Designing an antibody against the iron-sulfur cluster assembly protein CyaY

The target, CyaY from Myxococcota: MERGRFAKLSSKALEHIDDWLGDLEHEDLDVDLAGDVLTLSFSDGGRFIINAHSAAGQIWMAANKDAWHFDYDEATDRWVASKNGDELMATVARTVGARLGQTITP

The starting antibody Fv: VH: QVQLVQSGSELKKPGASVKVSCKASGYTSILAIMNWVRQAPGQGLEWMGWIEISEGKPTYAQGFTGRFVFSLDTSVSTAYLQISSLKAEDTAVYYCAREDIGIIYDDYDDPYSIVWGQGTTVTVSS VL: DIQMTQSPSTLSASVGDRVTITCRASQSVLNELAWYQQKPGKAPKLLIYKASNLKSGVPSRFSGSGSGTEFTLTISSLQPDDFATYYCQQMVTKHRTFGQGTKLEIK

Co-folded model of the target and the binder:
Amino acid sequence: MERGRFAKLSSKALEHIDDWLGDLEHEDLDVDLAGDVLTLSFSDGGRFIINAHSAAGQIWMAANKDAWHFDYDEATDRWVASKNGDELMATVARTVGARLGQTITP
Amino acid sequence: QVQLVQSGSELKKPGASVKVSCKASGYTSILAIMNWVRQAPGQGLEWMGWIEISEGKPTYAQGFTGRFVFSLDTSVSTAYLQISSLKAEDTAVYYCAREDIGIIYDDYDDPYSIVWGQGTTVTVSS
Amino acid sequence: DIQMTQSPSTLSASVGDRVTITCRASQSVLNELAWYQQKPGKAPKLLIYKASNLKSGVPSRFSGSGSGTEFTLTISSLQPDDFATYYCQQMVTKHRTFGQGTKLEIK
């Protein structure tokens, strides 16, 4: 993927997640997008990181002790981890929902 | 803060092997890469490649795909550079440099951190 | 690979001077550029990331600017501790590239 296109697509994805989770206004979740690093801070002290990694051409995510490296799938307009097929938005919803003890949807 | 401590200097003969270690301590993210950088005497910095920490996937620079192997031992938070079939031209200081994404500790919360080890001098002479 | 060319190769300056070092990329690196300081016998130290962001703990006399193919590191008032070699590095591709270095010497 061209560098400019990756920057555009990944920025759009991170901004969307920032808006989505920020709109929850959940008292146990703070969302902060600084450059291309999105930090999810939980009131229990835990943090999740989602990063647009330009050199790899991937969105990288860490949650609890797990990590994902998502590639953009042009055909489906989705970010997918090639190792296990996890999709970015669903993965964020599942991991954040589990951490907060509630179901959230994109 | 993240600190990187490398193994001590090595004096080797041509044809031998060397394994340089780089141990990380302090808070670290699992979204990280360990770079390896070479600096020959009197020369500039030369990027050799990286190893991605969570999955152990190496990427090698052009010219470093043969005798150079990056590896990890996550049980002791240590990265390794192994150089086989040493040549005189391998004489250099070898640095590890760790990029941690999303480091949020200390008074100056930066979204990126790049920390270097102190360097390991490998001297290859007959 | 993206080639990074620094200028000048050597710069002589006095304490208190305003100093500018440039880095030119053979292709656009967007804002994915880092600046490092290295003193003799020491590891490089990160000064600036993403072209213009000052790393925490680095003195405010250091600043970075530029995007695309042309970048500048500026020291507004040179101090004795600033005499060192400075490197730029593009971080936009996997095959990262350093500039050849600029040695800043006391006049």
């Amino acid at each position: 993927m061209e560098r400019g296109r990756f920057a555009k697509l990944s920025s759009k994805a991170l901004e969307h997640i920032d808006d989505w989770l920020g709109d929850l206004e959940h008292e146990d979740l703070d969302v902060d997008l600084a450059g291309d690093v999105l930090t999810l801070s939980f009131s229990d002290g835990g943090r999740f990181i989602i990063n647009a990694h330009s050199a790899a051409g991937q969105i990288w995510m860490a949650a609890n002790k797990d990590a994902w490296h998502f590639d953009y799938d042009e055909a489906t307009d989705r970010w997918v981890a090639s190792k296990n097929g996890d999709e970015l938005m669903a993965t964020v919803a599942r991991t954040v929902g589990a951490r907060l003890g509630q179901t959230i949807t994109p | 803060q993240v600190q990187l401590v490398q193994s001590g200097s090595e004096l080797k003969k041509p044809g031998a092997s060397v394994k340089v270690s780089c141990k990380a301590s302090g808070y670290t993210s699992i979204l990280a890469i360990m770079n390896w950088v070479r600096q020959a005497p009197g020369q500039g910095l030369e990027w050799m490649g990286w190893i991605e920490i969570s999955e152990g996937k190496p990427t090698y620079a052009q010219g470093f795909t043969g005798r150079f192997v990056f590896s990890l031992d996550t049980s002791v938070s240590t990265a390794y550079l192994q150089i086989s079939s040493l040549k005189a031209e391998d004489t250099a200081v070898y640095y590890c440099a760790r990029e941690d994404i999303g480091i949020i500790y200390d008074d100056y919360d930066d979204p990126y951190s790049i920390v270097w080890g102190q360097g390991t001098t490998v001297t290859v002479s007959s | 690979d993206i080639q990074m060319t620094q200028s000048p190769s050597t710069l002589s300056a006095s304490v208190g001077d305003r100093v500018t070092i440039t880095c030119r990329a053979s292709q656009s690196v967007l804002n994915e550029l880092a600046w490092y300081q290295q003193k003799p016998g020491k590891a490089p130290k990160l000064l600036i990331y993403k072209a213009s962001n000052l790393k925490s703990g680095v003195p405010s006399r250091f600043s970075g600017s530029g995007s695309g193919t042309e970048f500048t590191l500026t020291i507004s008032s040179l101090q004795p501790d600033d005499f060192a070699t400075y490197y730029c590095q593009q971080m936009v591709t996997k095959h990262r590239t350093f500039g050849q270095g600029t040695k800043l010497e006391i006049k």

The site spans the target's strand residues V37, R47, I49, N51, H53, W60, A62 and H69, helical R3 and S54 to A56, and loop residues including D36 and K65. Antibody residues are marked heavy-chain or light-chain and numbered sequentially along each chain; all others are the target's. Every structure and binding effect here is inferred by computation, not observed.

Problem: Heavy-chain Y108 has no lasting target contact, and light-chain K94 rests against A56. What does heavy-chain Y108->D / light-chain K94->V do?

Solution: The mutant is predicted to bind worse. Light-chain V94 only grazes A55, heavy-chain D108 makes no steady contact, and heavy-chain CDR3 loses contacts with R47, V37 and D36. Either swap could be responsible.

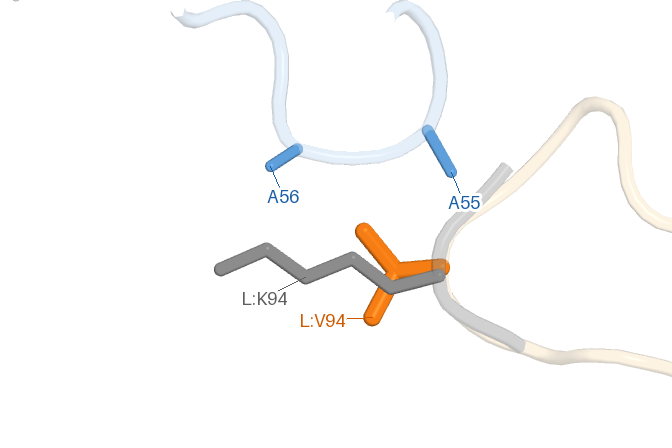
Light-chain K94->V beside A55 and A56, with the old side chain gray, the new one orange and target residues blue. Each close-up shows one of several predicted models, with close polar atoms joined by dashes; only those that persist from model to model count as bonds in the text.

Problem: Heavy-chain I104, in CDR3, lies against R47. How does I104->T fare?

Solution: Computed binding stays about level, so the starting design remains the running best. Threonine makes no steady contact, suggesting that isoleucine's packing adds little.

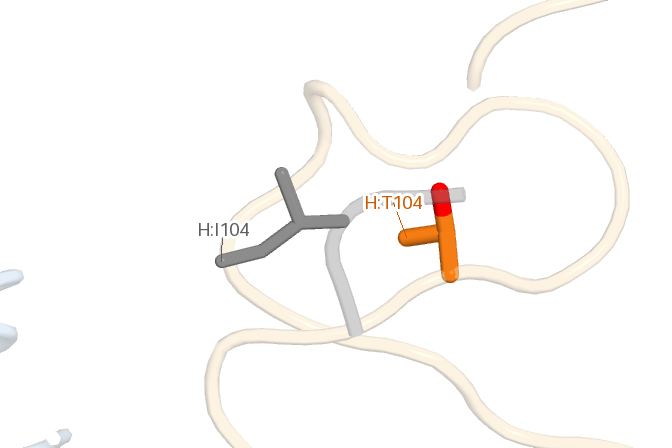
Heavy-chain I104->T, with the old binder laid onto the new pose and no target residue near enough to draw.

Problem: Heavy-chain S54, in CDR2, just brushes A67 and H69. What happens when it changes along with the R47 contact, in heavy-chain S54->H / I104->T?

Solution: The mutant is far less likely to bind, by the model, which finds no reliable pose. Since I104->T alone makes little difference, histidine is the suspect, perhaps too bulky for this spot.

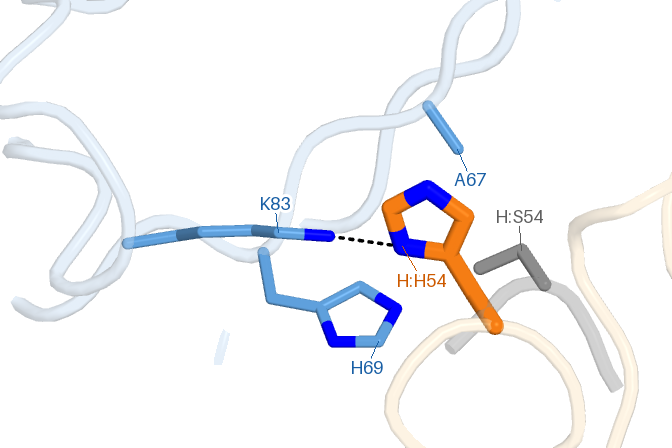
Heavy-chain S54->H with A67, H69 and K83.

Problem: Unlike heavy-chain I104 beside R47, heavy-chain D106 has no stable target contact. What comes of I104->T / D106->P?

Solution: Predicted binding is essentially unchanged. Heavy-chain T104 skims R47 and I49, while P106 makes no steady contact. This part of the loop apparently tolerates losing a charge and gaining a rigid ring.

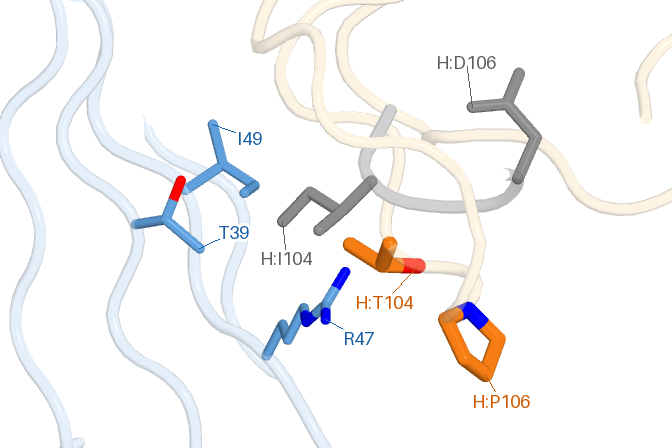
Heavy-chain I104->T / D106->P with T39, R47 and I49.

Problem: Heavy-chain I30, in CDR1, sits against A62, K65, D66 and A67. What is the effect of I30->L?

Solution: This mutant is expected to be a stronger binder and becomes the running best. Leucine keeps A62, K65 and D66 but lets go of A67, and heavy-chain I101 loses W60. These contacts do not explain the gain; leucine, branching farther from the backbone, may simply fit more comfortably.

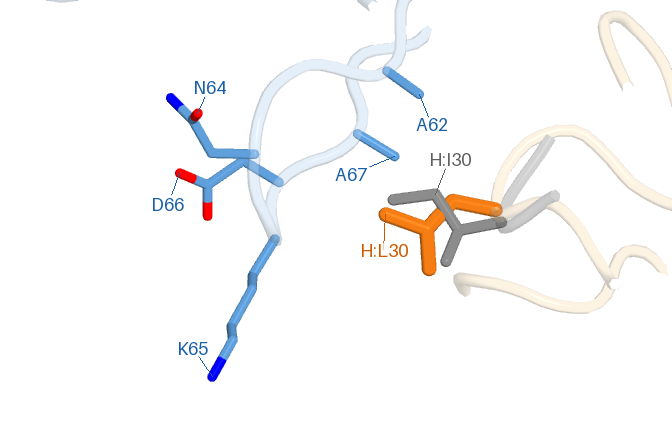
Heavy-chain I30->L with A62 and N64 to A67.

Problem: Heavy-chain E52, in CDR2, leans on W60 and hydrogen-bonds to H69. What does E52->D change?

Solution: Computed binding goes down. Aspartate hardly reaches H69 and leaves W60, although heavy-chain S54 picks up a hydrogen bond to H69. The charge is the same, so glutamate's extra length probably matters.

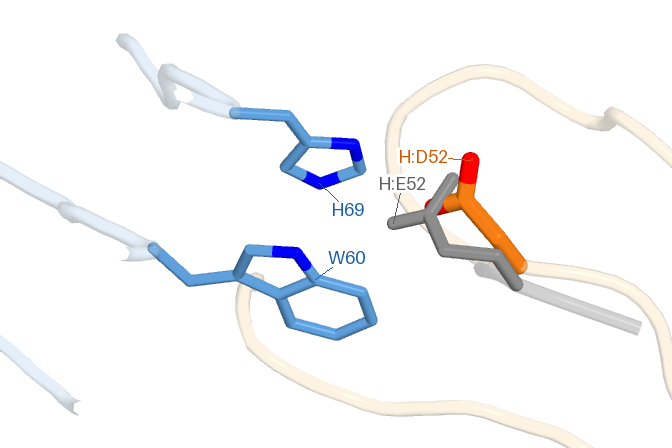
Heavy-chain E52->D with W60 and H69.

Problem: Light-chain K94, in CDR3, contacts A56. How does K94->V do by itself?

Solution: The result is a predicted loss. Valine merely brushes A55, and heavy-chain E52 loses W60, though light-chain L30 gains R3. Lysine's long carbon chain seems to reach A56 where a short, branched side chain cannot.

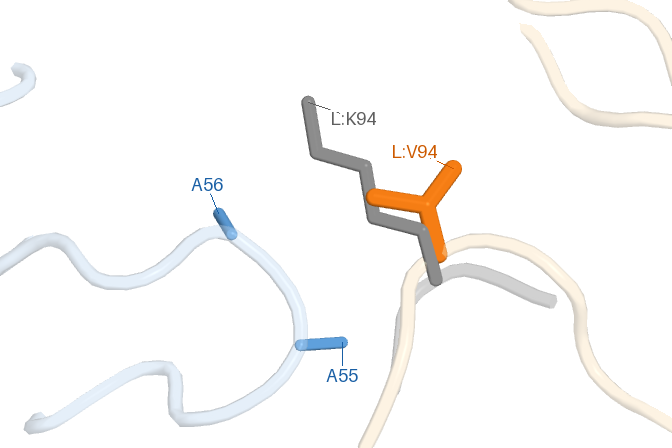
Light-chain K94->V with A55 and A56.

Problem: Heavy-chain L30 nestles against A62, K65 and D66. What follows from L30->H?

Solution: The mutant is predicted to bind far worse, with no trustworthy pose to inspect. A flat, polar ring may be a poor match for alanine's methyl group and lysine's carbon chain.

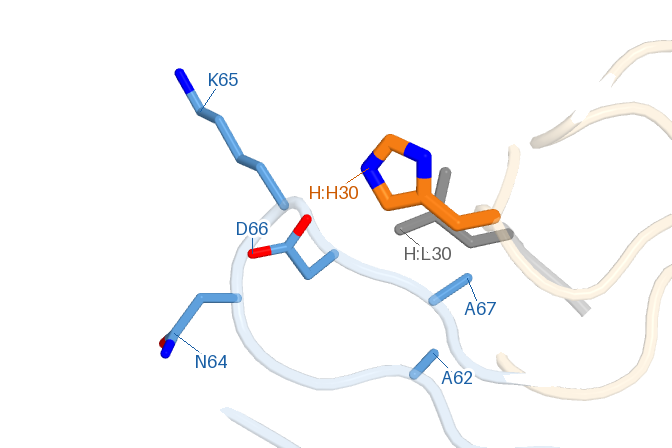
Heavy-chain L30->H with A62 and N64 to A67.

Problem: Heavy-chain E52 engages W60 and H69, and heavy-chain I104 meets R47. Where does E52->D / I104->T leave the design?

Solution: It is expected to be a weaker binder. The new residues only graze H69 and R47, respectively, while heavy-chain L30 gains A67. The loss resembles that of E52->D alone, again pointing to the shorter acid.

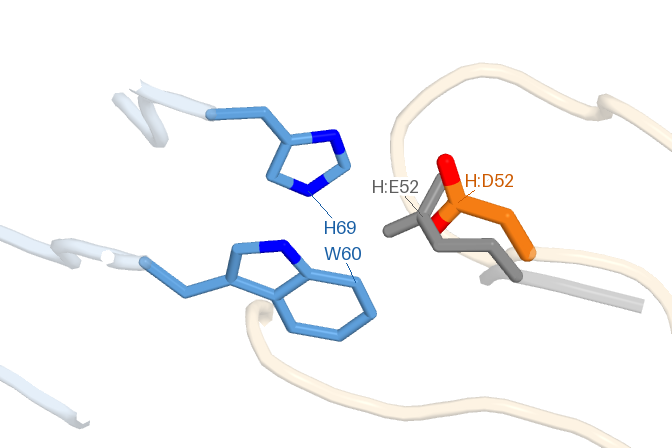
Heavy-chain E52->D with W60 and H69.

Problem: Heavy-chain I104 rests on R47, and light-chain R96, in CDR3, lightly touches H53 and A55. What does heavy-chain I104->T / light-chain R96->L bring?

Solution: A large predicted gain makes this the running best, with both swaps carried forward. Heavy-chain T104 now hydrogen-bonds to R47, while light-chain L96 only skims A55. Heavy-chain E99 gains a hydrogen bond to H53, heavy-chain W50 reaches A56, and heavy-chain I101 regains W60. Heavy-chain L30 loses D66, and light-chain T93 eases off R3.

Removing arginine may free heavy-chain E99 to engage H53. Earlier, I104->T alone changed little, but R96->L is never tried alone, so the gain may need both.

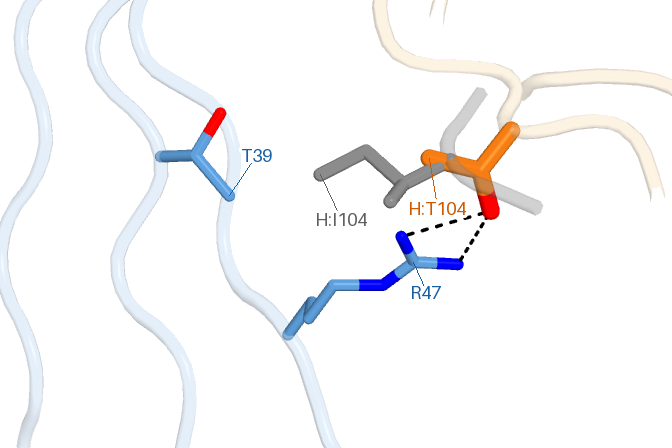
Heavy-chain I104->T with T39 and R47.

Problem: Heavy-chain E52 now lies against both W60 and H69, still hydrogen-bonding to the latter. What about E52->P?

Solution: Computed binding drops sharply. Proline keeps W60 but loses H69, and a new hydrogen bond from heavy-chain S54 to H69 does not compensate. Proline's side chain cannot accept a hydrogen bond, and it may also strain the loop.

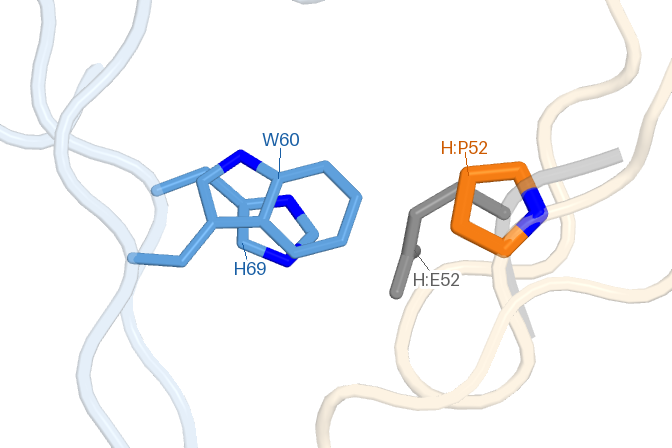
Heavy-chain E52->P with W60 and H69.

Problem: Heavy-chain L30 contacts A62 and K65, while heavy-chain S54 sits at the fringe of A67 and H69. How does L30->F / S54->W turn out?

Solution: By the model, this mutant is much less likely to bind, and no dependable pose emerges. Large rings may crowd this stretch of the target, as histidine seems to at either position, but their effects cannot be separated.

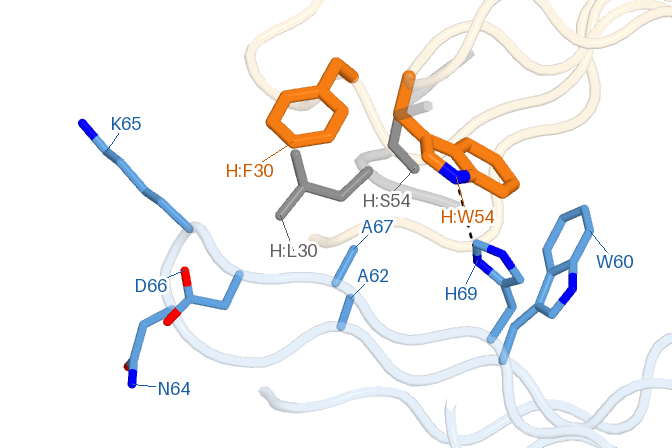
Heavy-chain L30->F / S54->W with W60, A62, N64 to A67 and H69.

Problem: Heavy-chain I101, in CDR3, presses against N51 and W60. What does I101->M do?

Solution: It is predicted to bind worse. Methionine keeps W60 but trades N51 for H53. Heavy-chain Y112 loses D36 and V37, and heavy-chain L30 shifts from A62 to D66. Isoleucine's compact, branched shape may seat the loop better than flexible methionine.

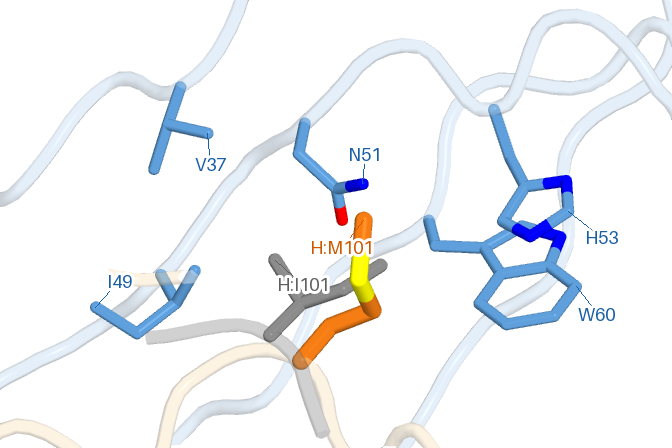
Heavy-chain I101->M with V37, I49, N51, H53 and W60.

Problem: Heavy-chain L30 lies on A62 and K65, and heavy-chain Y112, in CDR3, hydrogen-bonds to D36 and covers V37. What is the outcome of L30->G / Y112->R?

Solution: The predicted loss is large. Glycine scarcely touches A62 and A67. Arginine forms a salt bridge with D36 but gives up V37, and heavy-chain E99 loses its bond to H53. The new charge pair apparently cannot offset the lost packing, though neither swap is isolated.

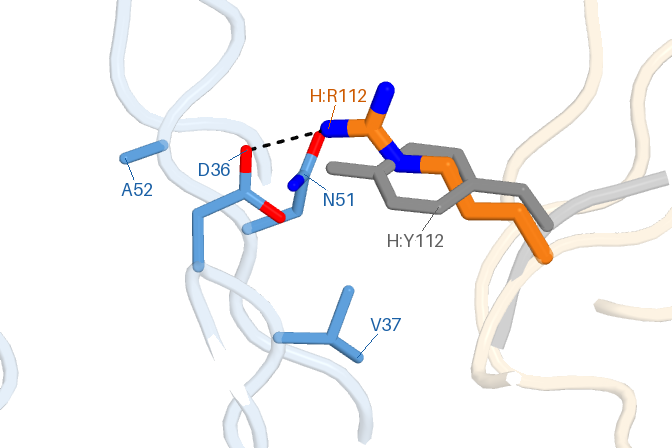
Heavy-chain Y112->R with D36, V37, N51 and A52.

Problem: Heavy-chain Y112 engages D36 and V37. Light-chain E32, in CDR1, hydrogen-bonds to and rests against the target's S54, close to the like-charged D36. How does heavy-chain Y112->V / light-chain E32->L compare?

Solution: It is expected to be a much weaker binder. Valine only brushes V37, leucine only brushes the target's S54, and the bond from heavy-chain E99 to H53 disappears. Neither new side chain can hydrogen-bond, which plausibly outweighs any relief of charge repulsion; each swap's share is unknown.

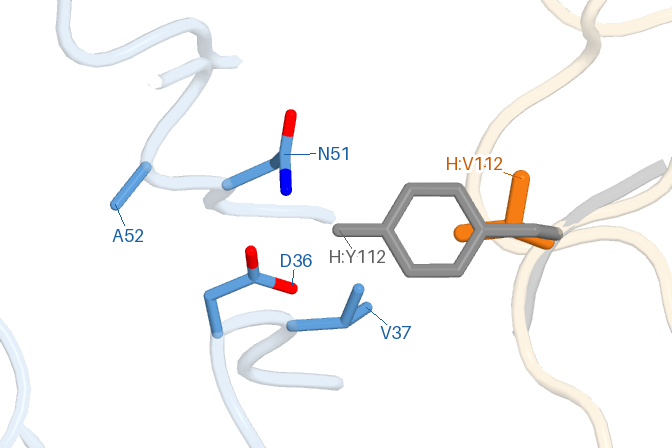
Heavy-chain Y112->V with D36, V37, N51 and A52.

Problem: Light-chain T93, in CDR3, makes glancing contact with R3 and A55. What results from T93->Y?

Solution: Computed binding falls. Tyrosine lies against R3 and hydrogen-bonds to its backbone, but heavy-chain E99 loses H53. The added contact at the edge may come at the expense of the central fit.

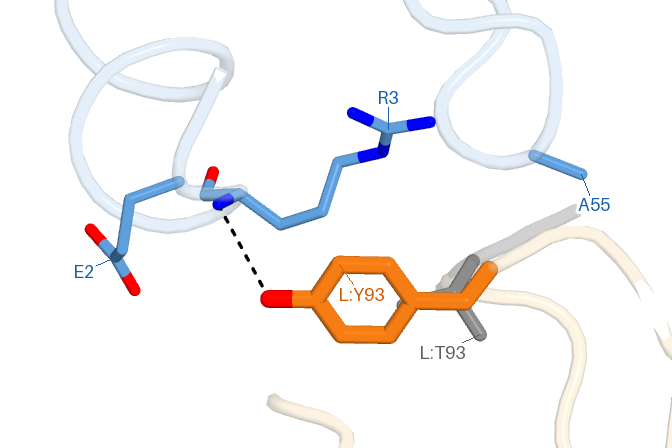
Light-chain T93->Y with E2, R3 and A55.

Problem: Heavy-chain E52 holds W60 and H69, while light-chain M91, in CDR3, grazes the target's S54 and A55. What happens with heavy-chain E52->D / light-chain M91->P?

Solution: The mutant is predicted to bind much worse. Aspartate keeps the hydrogen bond to H69 but not the packing, and proline's contacts remain as faint as methionine's. Heavy-chain W50 and E99 both lose H53, and heavy-chain L30 moves from A62 to D66. E52->D was already unfavorable alone; proline may add loop distortion, but is not tested separately.

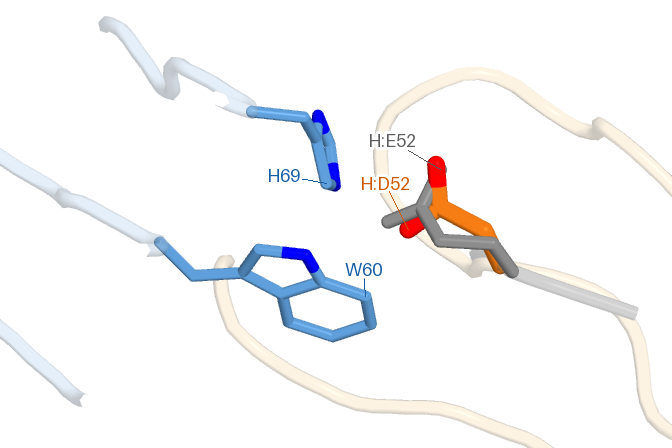
Heavy-chain E52->D with W60 and H69.

The best design overall carries heavy-chain I30->L / I104->T and light-chain R96->L. It is predicted to bind far better than the start, with a confidently modelled interface.

Its sequence: VH: QVQLVQSGSELKKPGASVKVSCKASGYTSLLAIMNWVRQAPGQGLEWMGWIEISEGKPTYAQGFTGRFVFSLDTSVSTAYLQISSLKAEDTAVYYCAREDIGITYDDYDDPYSIVWGQGTTVTVSS VL: DIQMTQSPSTLSASVGDRVTITCRASQSVLNELAWYQQKPGKAPKLLIYKASNLKSGVPSRFSGSGSGTEFTLTISSLQPDDFATYYCQQMVTKHLTFGQGTKLEIK

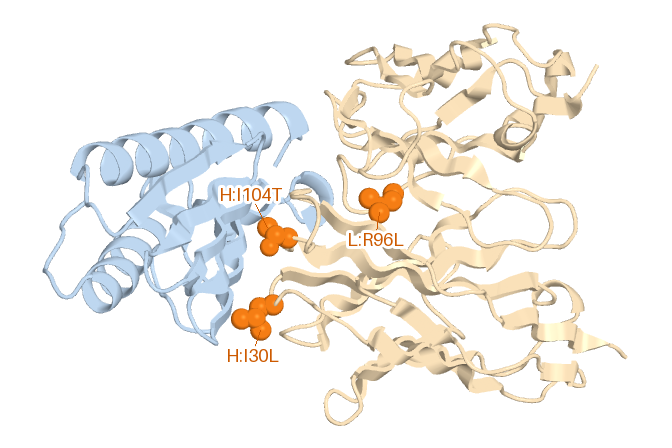
The final complex, with the target pale blue, the binder pale orange and side chains that differ from the start as orange spheres.

The predictions favor nonpolar cover for the target's strands: leucine at heavy-chain 30 against A62 and K65, and isoleucine at heavy-chain 101 against N51 and W60. Heavy-chain L31, I33 and W50, never varied, complete the packing around W60 and H53.

Among polar contacts, they favor glutamate at heavy-chain 52, long enough for both W60 and H69, and a hydrogen bond from heavy-chain E99 to H53. That bond appears when heavy-chain T104, bonding to R47, is paired with light-chain L96. Lysine at light-chain 94 suits A56. Heavy-chain Y112 at D36 and V37, and light-chain E32 at the target's S54, look worth keeping, though they change only in double mutants.

The predictions disfavor rings at heavy-chain 30 and 54, aspartate or proline at heavy-chain 52, methionine at heavy-chain 101, valine at light-chain 94 and tyrosine at light-chain 93. A new contact at the rim does not appear worth loosening the hold on H53 and W60.